Nanobody candidates against a Sulfolobaceae RNA-binding protein

Target, an RNA-binding protein from Sulfolobaceae (possibly one domain of it): MSLRTKGIDAYGHMGWFTVHCRICNRSLRIGIDVVYKCPKCEKKYNAYFCEADKRTLKGKCPYCGSDLVPVI

Starting nanobody, numbered sequentially along the chain: QVQLVESGGGLVQAGGSLRLSCAASGSVSSIPFTGWYRQAPGKERELVAAIRMGDGTEYYADSVKGRFTISRDNAKNTVYLQMNSLKPEDTAVYYCAALSYDSPYNYWGQGTQVTVSS

Modelled complex:
């Protein structure tokens, strides 16, 4: 996976990554926040989505129409 | 490159209607998805309605379903938001935004103010 941001939290814990919701542009921390992605569009379009926008999109990718899946 | 220009905002009484327009210019064939967003003072920006350009699929936030209708005129490269039965809670700056096949970033308009008085 191509990482956009890598950092250490305030307690020195390495291992979280930040992406931005393609719809609302809010920051989402992989491994901490609830994040969804389009498996087909993830790398080309940074197709990550917050929970609220995933719901409004009816769970479908705005680029290709594929089902959005949770990022674990 | 894509440029988006919103128009149609204004002051309206509760129960009234407004129609917003989002005119797109530039590389408009590279837009898969156009949406209307709103941001009220002190609140986060939220998607209220959108249209998927390839197949015309419409999306609505629960708070506006049945009251707002998104549509488009492909000849004018314009997306519309018909806002009916307006409530004071709908008061916000409304932004048009588009995704692009050519960029991981969204294109945004300047915003248009909608104020609904009680």
């Amino acid at each position: 996976m191509s990482l956009r941001t890598k950092g250490i939290d305030a307690y020195g814990h390495m291992g979280w990554f930040t992406v931005h919701c393609r719809i609302c542009n809010r920051s989402l921390r992989i491994g901490i926040d609830v994040v969804y992605k389009c498996p087909k569009c993830e790398k080309k379009y940074n197709a990550y989505f917050c929970e609220a926008d995933k719901r409004t999109l009816k769970g479908k990718c705005p680029y290709c129409g594929s089902d959005l899946v949770p990022v674990i | 490159q894509v440029q988006l220009v919103e128009s149609g905002g204004g002051l309206v009484q509760a129960g009234g209607s407004l129609r917003l327009s989002c005119a797109a210019s530039g590389s408009v064939s590279s837009i898969p998805f156009t949406g209307w967003y709103r941001q009220a003072p002190g609140k986060e920006r939220e998607l209220v309605a959108a249209i998927r350009m390839g197949d015309g699929t419409e999306y609505y936030a629960d708070s506006v379903k049945g009251r707002f209708t998104i549509s488009r005129d492909n000849a004018k490269n314009t997306v519309y938001l018909q806002m009916n039965s307006l409530k004071p809670e709908d008061t916000a700056v409304y932004y048009c935004a588009a995704l692009s096949y050519d960029s991981p970033y969204n294109y945004w308009g300047q915003g248009t103010q909608v104020t609904v008085s009680s």

Every structure and outcome below reflects how a prediction model saw the interface, and none was measured in a lab.

The first candidate swapped Y to L at position 59, in the binder's CDR2. Its ranking was essentially unchanged. Y59 had rested against T56 and L57 in a target helix, and the smaller leucine kept only L57. A nonpolar contact there appeared to be enough in this setting, but with nothing gained, the starting design remained the parent sequence.

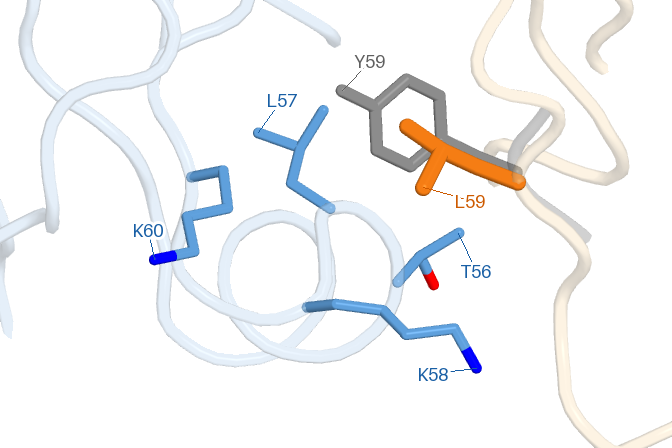
Y to L at position 59 near target T56, L57 and K58, with the old side chain gray, the new one orange and target residues blue, as in all close-ups. Throughout, dashed lines are the polar contacts of just the one model drawn; the discussion ignores those that don't recur across predictions.

Next came Y to R at position 59, which made the nanobody far less likely to bind, by the model. The complex could not be placed reliably, so no new contacts could be read. Arginine put a positive charge where a ring had covered target T56 and L57, close to the target's R55 and K58. Repulsion and poorer nonpolar packing were plausible causes. The swap was dropped.

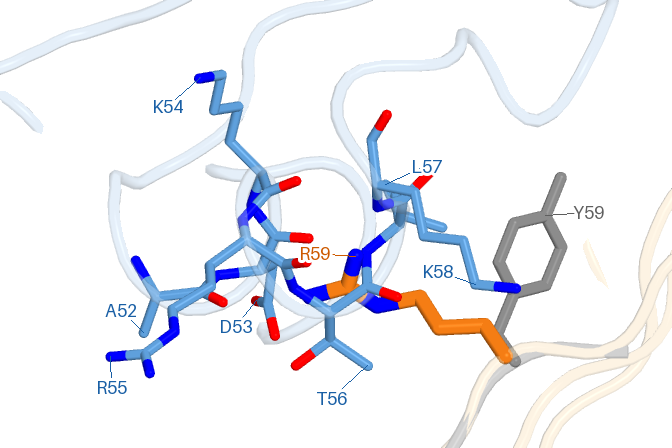
Y to R at position 59, laid onto the earlier design's pose, near target R55, T56, L57 and K58.

The third candidate combined P to V at position 32, in CDR1, with N to T at position 106, in CDR3. The pair was predicted to boost binding. Valine lay against target Y63 as proline had, and threonine kept asparagine's hydrogen bonds to target R22, including to its backbone. The gains came elsewhere: binder R52 formed hydrogen bonds to the backbone of target P62 and Y63, and binder P104 met target Y45. The loops may have settled more snugly, though neither swap could be credited alone. This became the parent sequence.

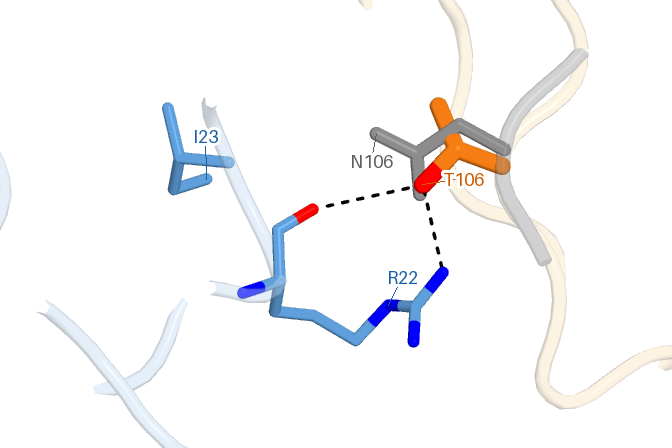
N to T at position 106, with target R22 and I23.

Two CDR2 swaps followed, R to Y at position 52 and Y to H at position 59. Together they ranked far worse. Y52 leaned on target P62 but lacked arginine's hydrogen bonds to the backbone of that loop. H59 still touched target T56 and L57 and added a hydrogen bond to the T56 backbone. That addition apparently did not make up for what was lost, and neither swap was kept.

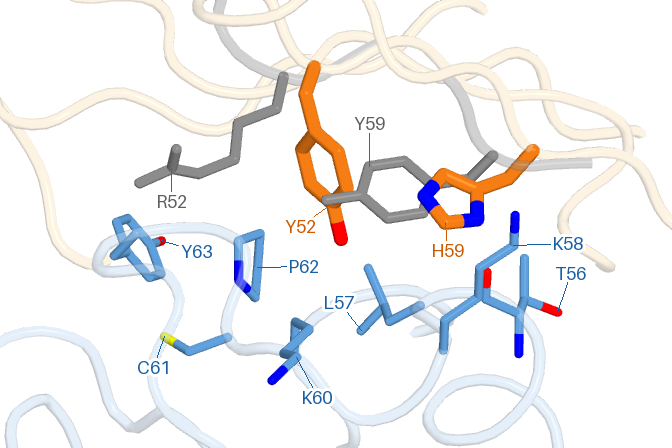
R to Y at position 52 and Y to H at position 59, with target T56, L57, P62 and Y63.

The fifth candidate changed Y to D at position 105, in CDR3, and was computed to be favorable. The tyrosine had only grazed target R22, whereas the aspartate's backbone made a hydrogen bond to it. A negative side chain could also suit the neighborhood of an arginine, although no salt bridge was seen. D105 joined V32 and T106 in the parent sequence.

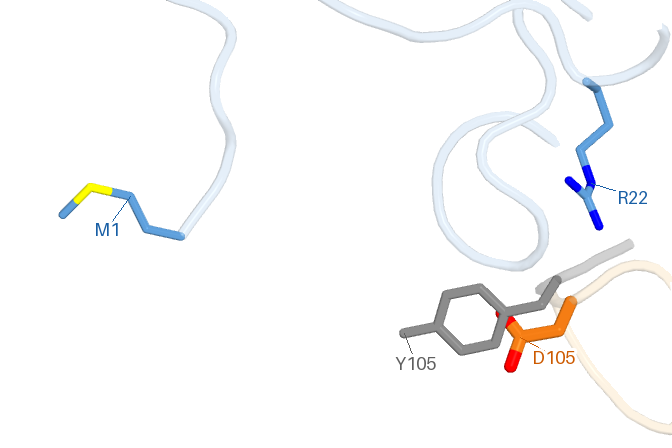
Y to D at position 105, with target M1 and R22.

Y to L at position 59 was then tried on this updated parent sequence, where it was predicted to diminish binding. Leucine traded target T56 for K58 while holding L57, and binder Y101 picked up target Y45. However, binder R52 lost its hydrogen bonds to the backbone of target P62 and Y63. The starting design had not had those bonds to lose, which might explain why the same swap had been harmless there. Y59 stayed.

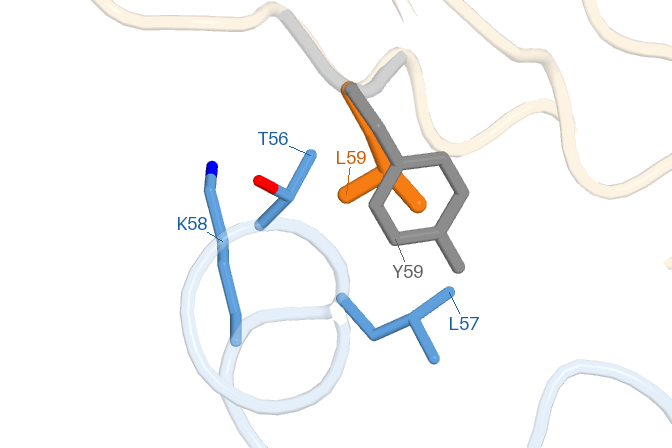
Y to L at position 59, with target T56, L57 and K58.

The seventh candidate carried V to I at position 32 and F to L at position 33, neighbors in CDR1. By the model, it was much less likely to bind, and no dependable binding arrangement emerged. In the parent sequence, V32 touched target Y63 and F33 spanned a nonpolar patch of target I23, L57 and P62. Enlarging one side chain while shrinking the next may have spoiled the fit, but their effects could not be separated. The pair was discarded.

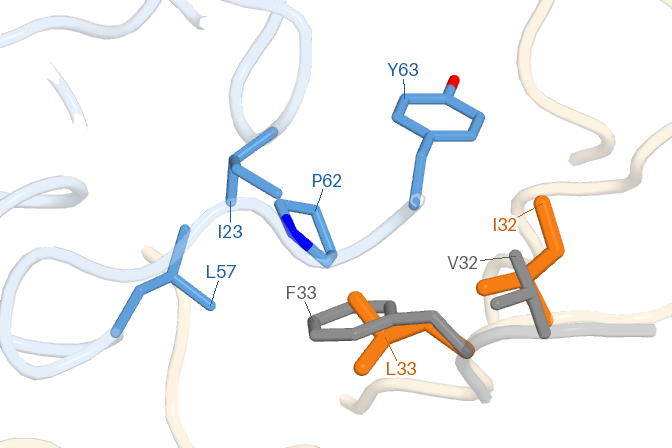
V to I at position 32 and F to L at position 33, with target I23, L57, P62 and Y63.

R to V at position 52 was paired with Y to N at position 59, and the candidate ranked worse. Valine, short and without a side-chain donor, only brushed target L57 and P62, and the hydrogen bonds to the target loop disappeared. N59 kept target T56 but left L57. Contacts shifted more widely too: binder V32 gained target P62 and binder T57 gained target K58, while binder L47 lost target I23 and binder L99 lost P62. The smaller side chains seemed to reseat the nanobody less well, and the parent sequence stood.

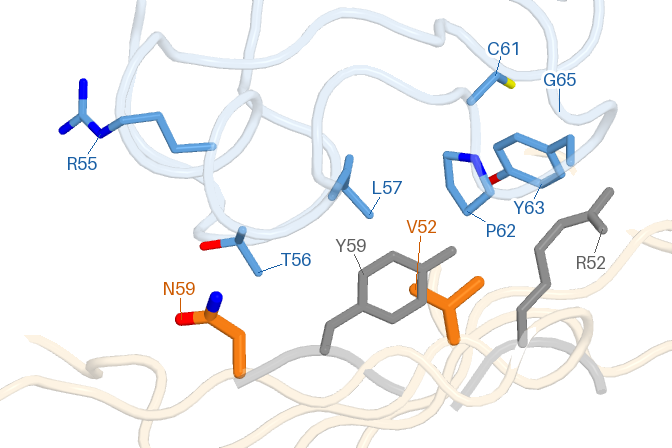
R to V at position 52 and Y to N at position 59, with target T56, L57, P62 and Y63.

The ninth candidate made a single swap, R to T at position 52. It was computed to be unfavorable. Threonine hardly reached target P62 and made none of arginine's hydrogen bonds to the P62 and Y63 backbone. Because nothing else was swapped, this pointed directly to the value of R52. Polarity alone seemed insufficient without the length to carry a donor to the loop. R52 was retained.

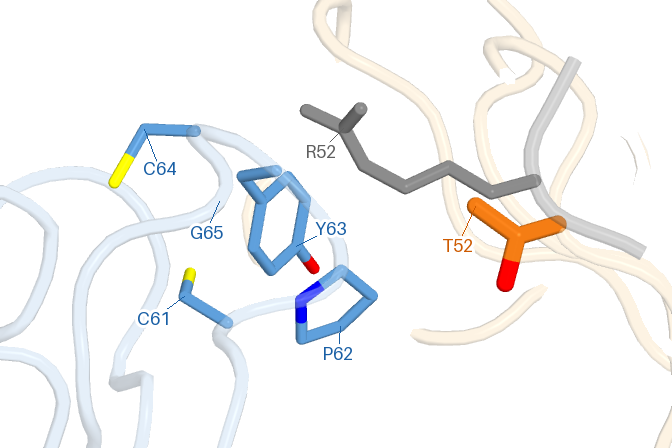
R to T at position 52, with target C61, P62, Y63 and C64.

In CDR3, P to L at position 104 came with D to E at position 105. The model judged this candidate less likely to bind. L104 preserved proline's contact with target Y45 and its backbone hydrogen bond to target R22. E105 kept the negative charge but lost the backbone bond to R22 and made only glancing contact. Local loop shape probably mattered beyond charge, whether the cause was the longer acid or the loss of proline's rigidity. Neither swap went forward.

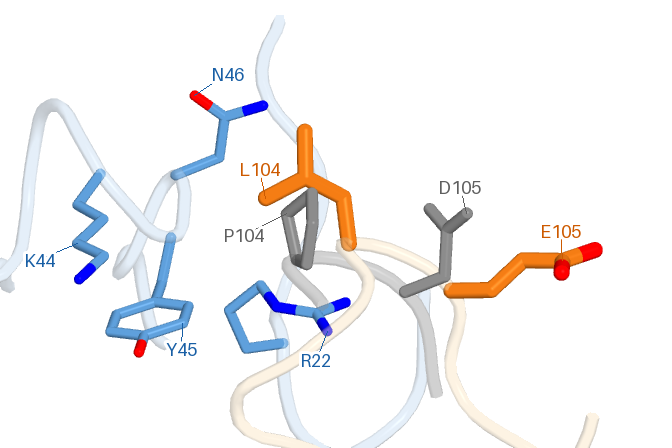
P to L at position 104 and D to E at position 105, with target R22, K44, Y45 and N46.

The eleventh candidate had Y to W at position 59 and S to N at position 100, in CDR3. Predicted binding fell sharply. W59 contacted target L57 and hydrogen-bonded to its backbone, but left T56. N100, like the serine, only skimmed target Y45 and Y63. Elsewhere, binder R52 lost its bond to the target P62 backbone, binder Y101 lost one to the target Y63 backbone, and binder K65 came near the like-charged target K58. The bulkier ring may have tilted the nanobody, though N100 could not be ruled out. The parent sequence was unchanged.

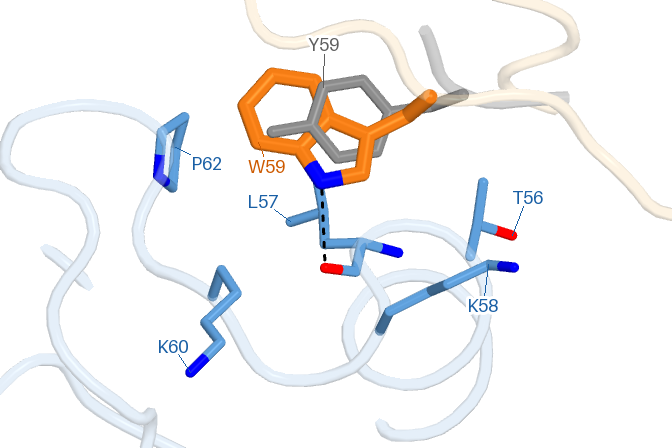
Y to W at position 59, with target T56, L57, K58 and P62.

V to D at position 32 and S to Y at position 100 were tested together and ranked far worse. The model found no convincing placement for the complex. Aspartate put a charge where valine had lain against target Y63, and tyrosine added bulk where serine had sat at the edge of target Y45 and Y63. Either burying a charge or crowding could have been responsible. Both swaps were set aside.

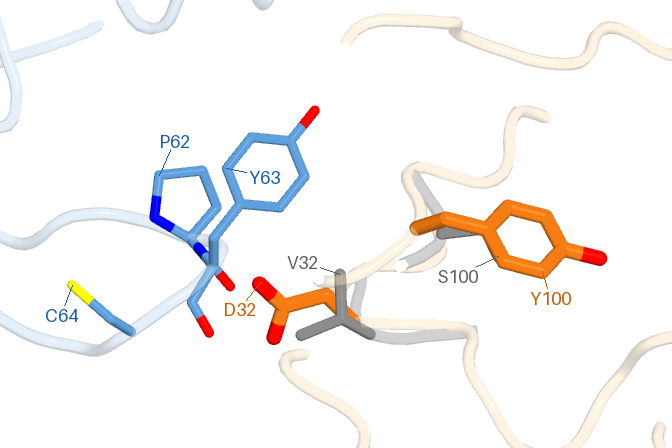
V to D at position 32 and S to Y at position 100, laid onto the earlier design's pose, with target P62, Y63 and C64.

The thirteenth candidate joined R to Y at position 52 with D to N at position 105, a combination predicted to diminish binding. Y52 lay against target L57 and gave up the hydrogen bonds to the P62 and Y63 backbone. N105, similar to aspartate in shape but neutral, lost the backbone bond to target R22 and scarcely met it. Both losses could have contributed, and the parent sequence kept R52 and D105.

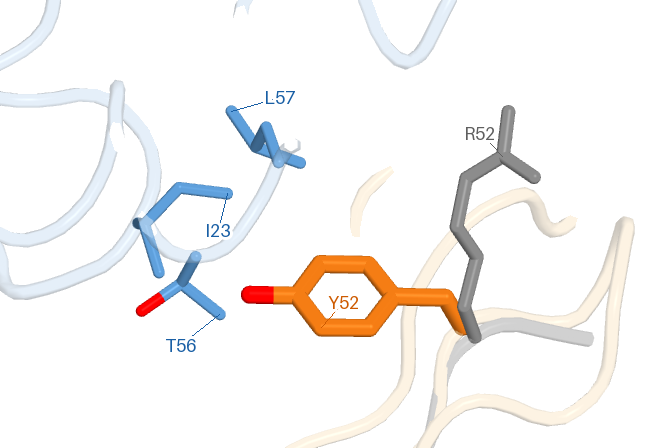
R to Y at position 52, with the old binder laid onto the new pose, beside target I23, T56 and L57.

Next, F to L at position 33 was combined with G to I at position 54, in CDR2. This candidate was more likely to bind, by the model. L33 touched only target P62, giving up I23 and L57, and position 54 had no lasting target contact before or after. Binder V32 gained target P62, while binder L99 lost it and binder Y101 lost its hydrogen bond to the target Y63 backbone. These contacts did not explain the improvement, and neither swap was isolated. Leucine at 33 was evidently acceptable alongside V32 and I54, despite the earlier result with I32. Both swaps entered the parent sequence.

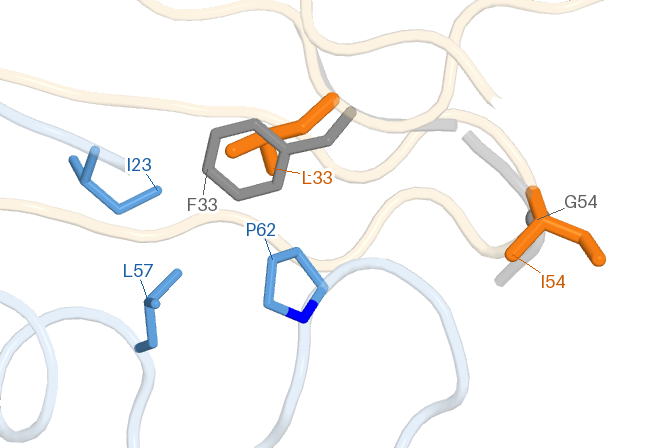
F to L at position 33 and G to I at position 54, with target I23, L57 and P62.

The fifteenth candidate swapped M to A at position 53, in CDR2, and Y to L at position 59. It was computed to be strongly unfavorable. Neither methionine nor alanine at 53 contacted the target consistently, and L59 touched target T56, L57 and K58 just as tyrosine now did. Binder Y101 regained its bond to the target Y63 backbone, but binder R52 lost both its packing and its backbone hydrogen bond with target P62. The harm seemed indirect, perhaps through the positioning of CDR2. The candidate was dropped.

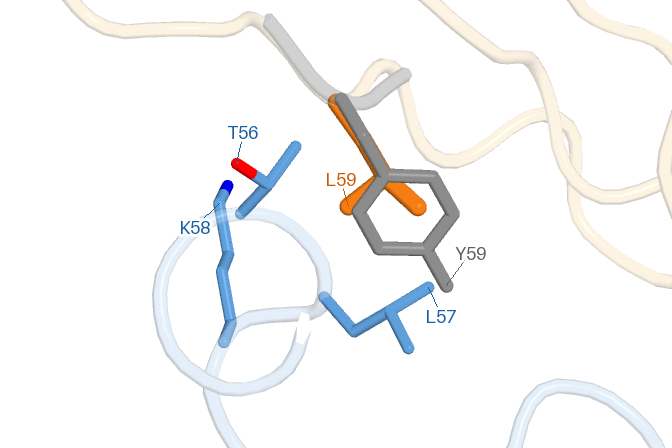
Y to L at position 59, with target T56, L57 and K58.

Y to L at position 59 was also tried alone on the same parent sequence, and it ranked worse. Leucine held target L57 and K58 but not T56. Binder L99 regained target P62 and binder Y101 its bond to the target Y63 backbone, yet binder R52 again lost its bond to the P62 backbone. This suggested that Y59 helped keep R52 in place. The decline was milder than with A53 present, implying that M53 mattered too, even without steady target contact. Y59 was kept.

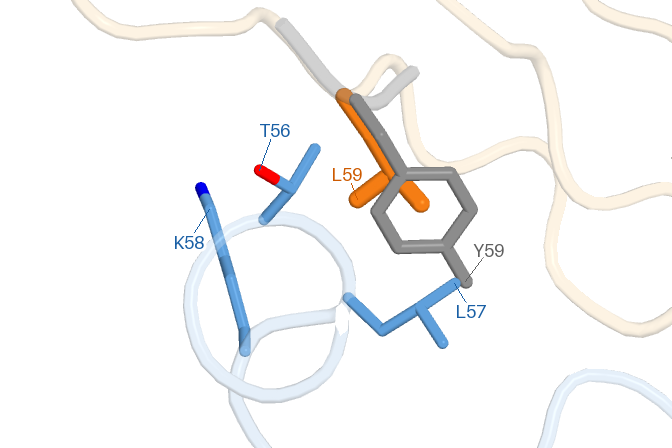
Y to L at position 59, beside target T56, L57 and K58.

The best design overall was the fourteenth candidate: QVQLVESGGGLVQAGGSLRLSCAASGSVSSIVLTGWYRQAPGKERELVAAIRMIDGTEYYADSVKGRFTISRDNAKNTVYLQMNSLKPEDTAVYYCAALSYDSPDTYWGQGTQVTVSS

It differed from the start by V32, L33, I54, D105 and T106 and ranked far better, although its predicted interface was only moderately confident.

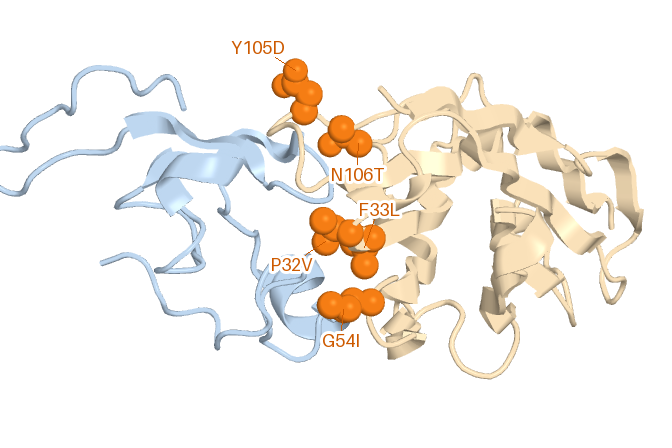
The whole final complex, with the target pale blue, the binder pale orange and side chains that differ from the start as orange spheres.

The predictions favored a binder that engaged three parts of this target. At the target's P62 and Y63 loop, they favored a long hydrogen-bond donor, binder R52, reaching the backbone, with modest nonpolar side chains at binder positions 32 and 33. Binder L99 and Y101 also covered Y63. At target R22, they favored backbone hydrogen bonds from binder P104 and D105, with a small polar partner, T106. Nearby, the binder's framework Y37 and L47 held target I23, and P104 and Y101 met target Y45, though the framework pair, L99 and Y101 were never varied. At target T56, L57 and K58, no replacement improved on tyrosine at binder position 59.

The predictions argued against replacing binder R52, placing a positive charge at 59 and trimming M53. With less certainty, because these swaps came in pairs, they also disfavored a charged or larger residue at 32, more bulk at 100, and changes to P104 or D105. New contacts generally did not pay off when they came at the cost of R52's hold on the target backbone.